# Side-chain substitutions in a minibinder against a DUF2148 protein

The target is a DUF2148 domain-containing protein from Aquificae, and the sequence used here may represent a single domain of it. The binder is an 82-residue helical miniprotein.

Target sequence: MFEYISAVKTVAELMCCSAITAPKGKGVNLIYTKIFEKEEKDKVADLMEKIGKEKNIPFFIRDAKNVRDSLFVVFIGTEVKPRKVPFCGFCGFENCEKSAKAGAYCAYAVGDLGIAIGSAVKVASMHNIDNRVLFSFGKTAIIGGFIPSIVKLGYGIPLNVSGKNIYFDRKM

Starting binder sequence: GEEERQALIEKKAEELAEKYKGQIREALKIDDIFEADRELREIYRKMMKDAAEESEDFPDALSRRAQDKLDELRKELYEENQ

The target site comprises helical residues K43, L47, I51, K55, K139, I143 and G144, strand residue K152, and loop residues L30, E79, K81, G145, P148, S149 and I150. All structures and outcomes here come from computational prediction, and none is measured in an assay. Each mutant is compared with the parent sequence, meaning the best design so far, and every substitution is in the binder.

## 1. I33->F

Once I33->F is introduced, the predicted interaction with the target weakens. The substitution puts an aromatic ring in place of a branched aliphatic side chain in helix 2. Neither the starting binder nor the mutant is placed reliably on the target, so contacts cannot explain the difference.

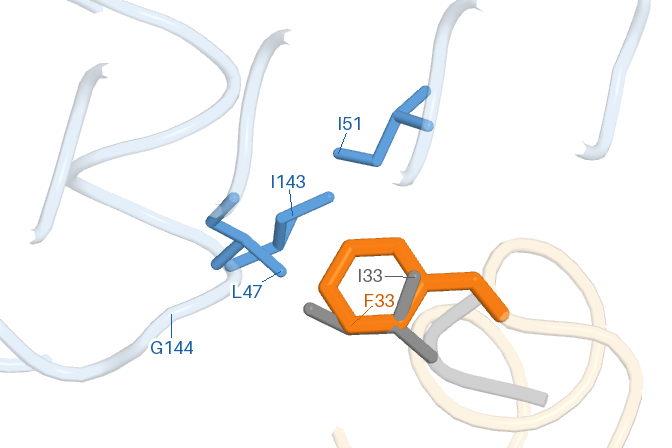
I33->F near target L47, I51, I143 and G144, with the old side chain gray, the new one orange and target residues blue. Each close-up shows one of several predicted models, with close polar atoms joined by dashes; some don't hold up in repeat predictions, and the text doesn't count them.

## 2. I33->M, R41->M and D60->G

When it comes to I33->M, R41->M and D60->G, modelled binding gets worse. Helix 2 exchanges a branched residue and a positive charge for flexible methionines, while helix 3 receives glycine, which generally destabilizes helices. The binding mode remains uncertain, and the effects cannot be separated.

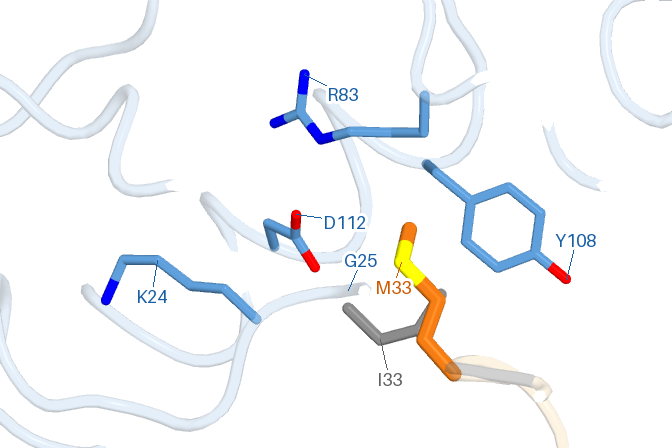
I33->M, with the old binder overlaid on the new pose, near target K24, G25, R83, Y108 and D112.

## 3. I33->A, Q67->R and D71->E

The combination of I33->A, Q67->R and D71->E seems, in the prediction, to hurt binding. It removes hydrophobic bulk from helix 2, and it adds a positive charge and lengthens an acid in helix 3. Again, there are no dependable contacts to interpret.

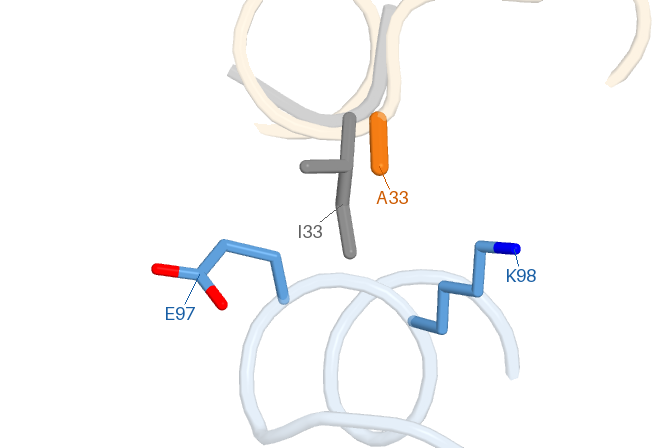
I33->A, with the old binder overlaid on the new pose, near target E97 and K98.

## 4. D32->K, D37->S and Q67->A

Compared with the parent sequence, D32->K, D37->S and Q67->A produce looser predicted binding. The mutant reverses a loop charge, removes an acid from helix 2 and shortens a side chain in helix 3. Losing acids may be unhelpful against a lysine-rich site, but no settled pose supports this inference.

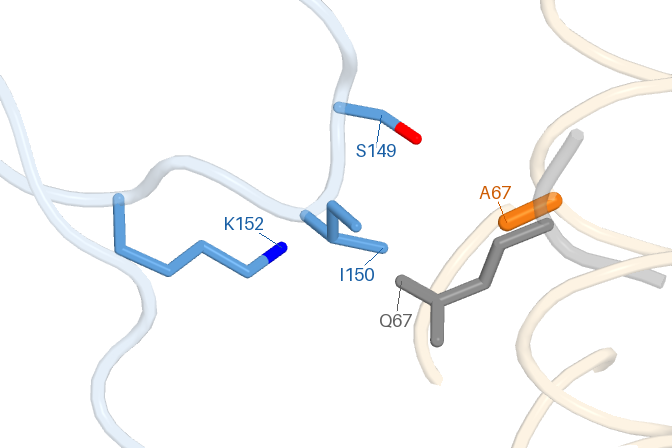
Q67->A beside target S149, I150 and K152.

## 5. Q67->Y, L70->F and L73->I

With Q67->Y, L70->F and L73->I in place, the binder is predicted to outperform the parent sequence. A defined binding mode now emerges. In helix 3, Y67 lies against target S149, I150 and K152, F70 grazes S149, and I73 makes no lasting contact.

Tyrosine offers a broad, rigid surface to isoleucine and to the aliphatic stem of lysine, so it is a plausible contributor, although it is not tested alone. All three substitutions are carried forward.

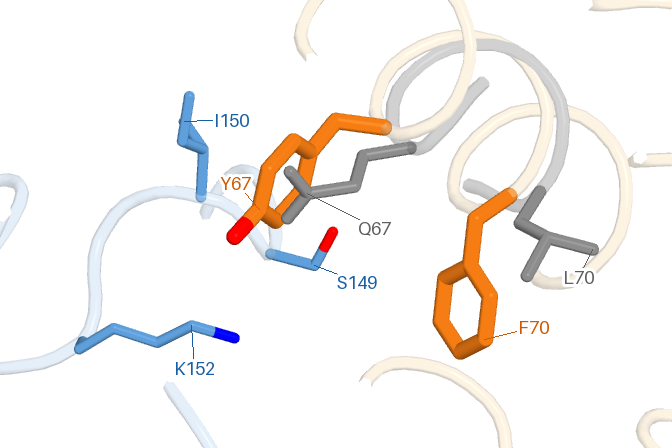
Q67->Y and L70->F beside target S149, I150 and K152.

## 6. D37->F, Y44->D and R74->N

Once D37->F, Y44->D and R74->N are introduced, the predicted interaction weakens sharply. In the parent sequence, D37 of helix 2 rests on target I143 and Y44 brushes K152, while R74 of helix 3 skims G145, I147 and S149. The mutant no longer has a reliable pose. A ring at position 37 may crowd the interface, and the smaller residues at 44 and 74 may leave gaps.

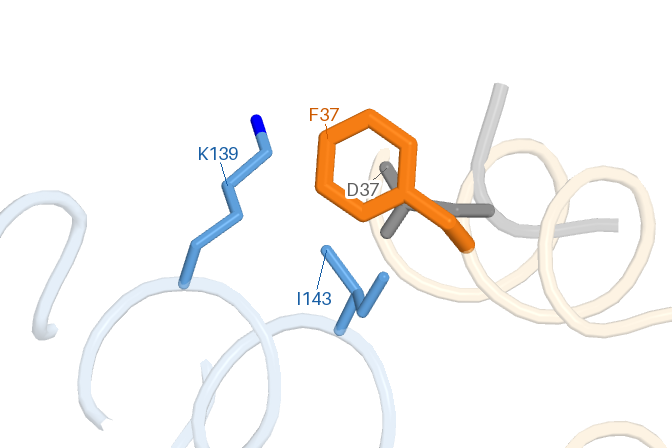
D37->F beside target K139 and I143.

## 7. I33->F, R41->W and D60->F

For I33->F, R41->W and D60->F together, modelled binding gets much worse. In the parent sequence, I33 nestles against target L47, I51 and I143, and D60 forms a salt bridge with K81. Binder R41 hydrogen-bonds to Y105 but sits near the like charges of K139 and K152.

With these aromatic replacements, the pose becomes uncertain. Any relief of repulsion is presumably outweighed by added bulk or lost polar pairing.

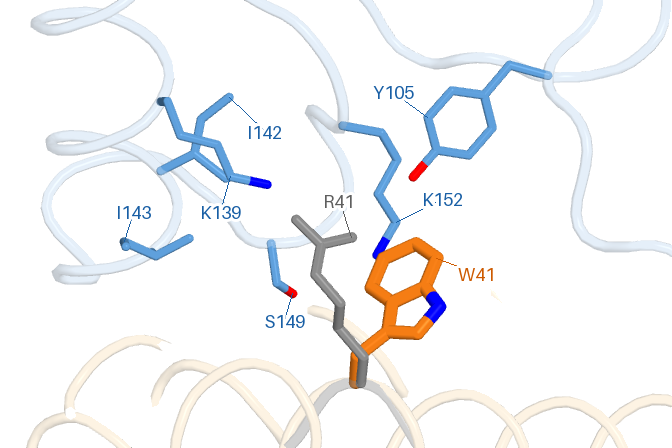
R41->W, overlaid on the earlier pose, near target Y105, K139, I143 and K152.

## 8. L77->V

L77->V appears to help predicted binding. Neither side chain at this helix 3 position keeps contact with the target, but the interface shifts elsewhere. Binder R64 comes to rest on target I150, and Y67 gains a hydrogen bond to K152. Binder R41 loses both its bond to Y105 and its unfavorable proximity to K152, while D71 loses some packing against S149.

The smaller valine may let the helices settle differently, which would make the benefit indirect. V77 joins the parent sequence.

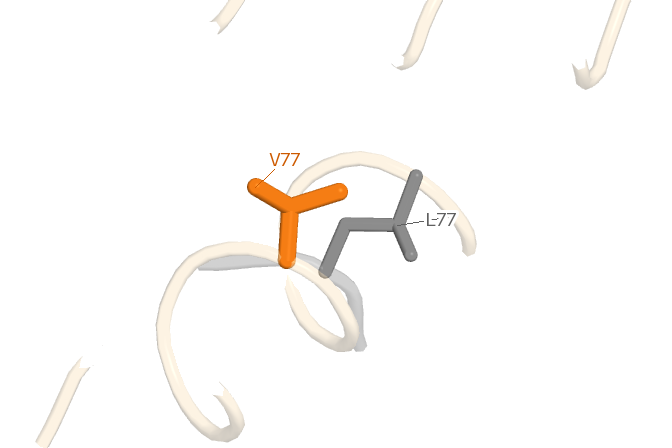
L77->V, with no target residue close enough to be drawn.

## 9. D32->V

Relative to the parent sequence, D32->V produces looser computed binding. The aspartate, in the loop before helix 2, forms a salt bridge with target K55, whereas valine only grazes E54. Elsewhere, binder R74 gains packing against G145, but Y67 loses its hydrogen bond to K152. This single substitution suggests that the negative charge at position 32 is useful.

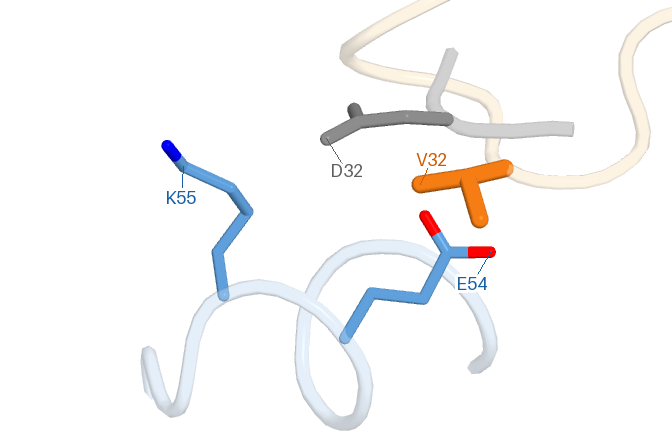
D32->V beside target E54 and K55.

## 10. R45->Q, D60->F and D71->A

With R45->Q, D60->F and D71->A in place, the binder falls far behind the parent sequence in the prediction. Binder R45, in helix 2, only brushes target G103, but the helix 3 aspartates are closely engaged. D60 pairs with K81, while D71 rests on P148 and hydrogen-bonds to S149, including its backbone. Phenylalanine and alanine cannot supply these polar interactions, which may explain why a defined pose disappears.

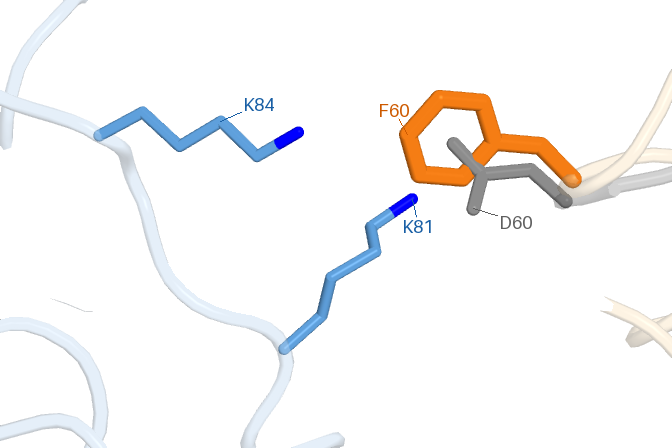
D60->F, overlaid on the earlier pose, near target K81 and K84.

## 11. R41->E, M48->E and K49->F

Once R41->E, M48->E and K49->F are introduced in helix 2, the predicted interaction strengthens. Where R41 only skims target Y105, E41 lies along K152 and forms a salt bridge with it. Positions 48 and 49 have no persistent target contact before or after.

Charge complementarity at position 41 is the most direct interpretation, though indirect contributions from the other substitutions cannot be excluded. All three are retained.

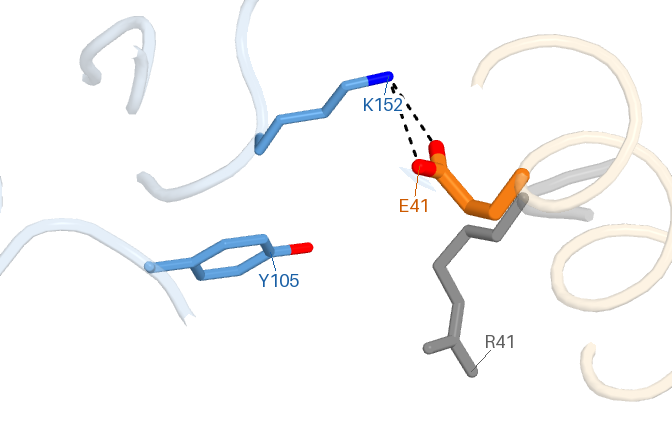
R41->E beside target Y105 and K152.

## 12. K21->E

As for K21->E, modelled binding stays about where it was. Neither residue at this helix 1 position engages the target, so the charge reversal probably falls too far away to matter. The parent sequence keeps K21.

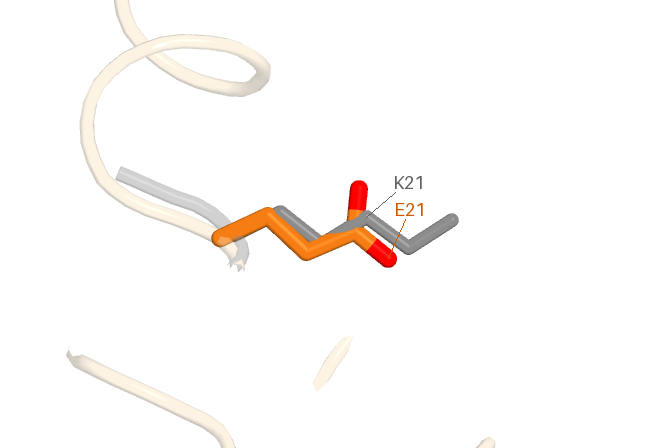
K21->E, with no target residue close enough to be drawn.

## 13. E14->Q

E14->Q seems neutral for predicted binding. It replaces a helix 1 carboxylate with an amide of similar size, and neither has a steady partner on the target. The substitution is not adopted.

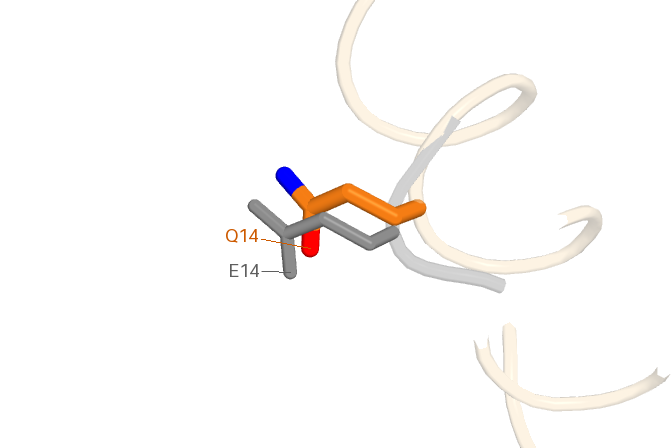
E14->Q, with no target residue close enough to be drawn.

## 14. R64->A, D71->W and R74->N

Compared with the parent sequence, R64->A, D71->W and R74->N produce far looser predicted binding. All lie in helix 3. Binder R64 pairs with target E79 and leans on I150, D71 engages P148 and S149, and R74 lightly contacts I143, G144, G145 and S149.

The mutant cannot be placed reliably. Alanine gives up both charge and reach, and tryptophan is probably too large for the aspartate's position against the loop, but the individual costs are unresolved.

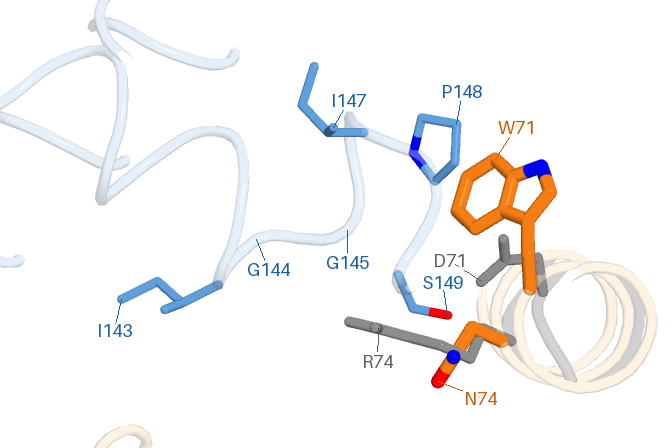
D71->W and R74->N, overlaid on the earlier pose, near target I143, G144, G145, I147, P148 and S149.

## 15. D32->Q, D60->Q and Y78->H

With D32->Q, D60->Q and Y78->H in place, the binder is predicted to underperform the parent sequence by a wide margin. Q32 grazes target E54 instead of pairing with K55, and Q60 still touches K81 but forms no salt bridge. In helix 3, H78 loses the tyrosine's light contact with K43. The result suggests that neutral amides are poor substitutes for these acids, although position 78 may share the cost.

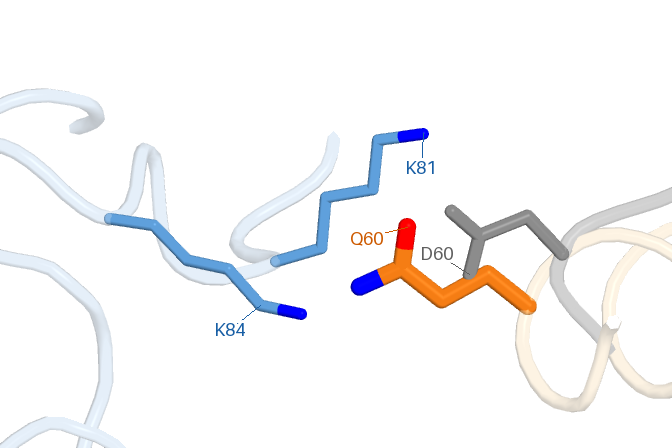
D60->Q beside target K81 and K84.

## 16. K12->W, R38->K and E42->K

Once K12->W, R38->K and E42->K are introduced, the predicted interaction persists essentially unaltered. Position 12 in helix 1 and positions 38 and 42 in helix 2 make no sustained target contact in either design, which likely explains the tolerance of new bulk and charge. The parent sequence is unchanged.

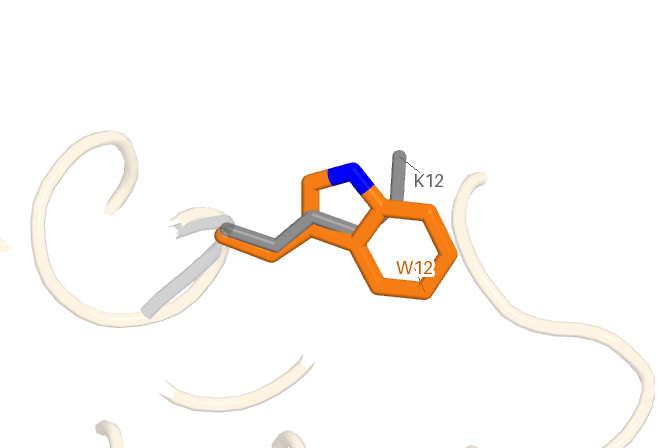
K12->W, with no target residue close enough to be drawn.

## 17. I33->W

In the case of I33->W, modelled binding gets worse. Isoleucine sits against target L47, I51 and I143. Tryptophan keeps L47 and I143 and reaches G144, but loses I51, and a new salt bridge between binder D37 and target K139 does not compensate. Since the mutants with phenylalanine, methionine or alanine here also fare worse, some alongside other substitutions, this patch appears to suit isoleucine's size and branched shape.

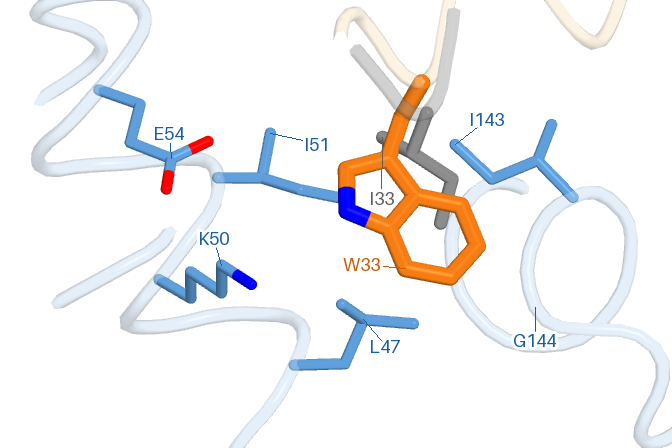
I33->W among target L47, K50, I51, E54, I143 and G144.

## What the target asks of a binder

The best design overall is mutant 11, which is predicted to bind far better than the starting sequence and has a confidently modelled interface. It carries R41->E, M48->E, K49->F, Q67->Y, L70->F, L73->I and L77->V.

Final binder sequence: GEEERQALIEKKAEELAEKYKGQIREALKIDDIFEADRELEEIYRKMEFDAAEESEDFPDALSRRAYDKFDEIRKEVYEENQ

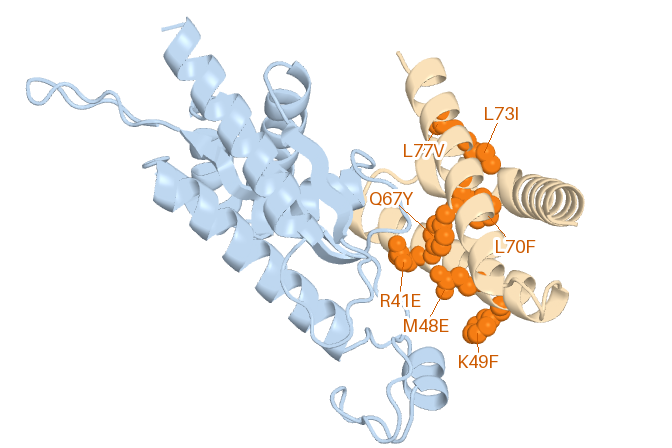
The final complex, with the target pale blue, the binder pale orange and side chains that differ from the start as orange spheres.

The predictions favor a hydrophobic contact supported by complementary charges. Binder I33 covers target L47, I51 and I143, while F34 lies against I51, K55 and I143, and D37 adjoins I143. Acids at binder positions 32, 41 and 60 pair with target K55, K152 and K81, respectively, and a long, basic side chain at 64 reaches E79 and I150.

Along the target's P148 to K152 segment, the models favor tyrosine at binder position 67 for packing and hydrogen bonding, and a small hydrogen-bond acceptor, aspartate, at 71. Binder Y44 adds contact with S149. Away from the interface, valine is preferred to leucine at 77, while the changes tried at 12, 14, 21, 38 and 42 make little difference.

The predictions argue against aromatic bulk at position 33 and against neutralizing the acid at 32. With less certainty, because the evidence comes from combined substitutions, they also discourage a positive charge at 41, large rings at 37 and 71, and loss of the charges at 60 and 64.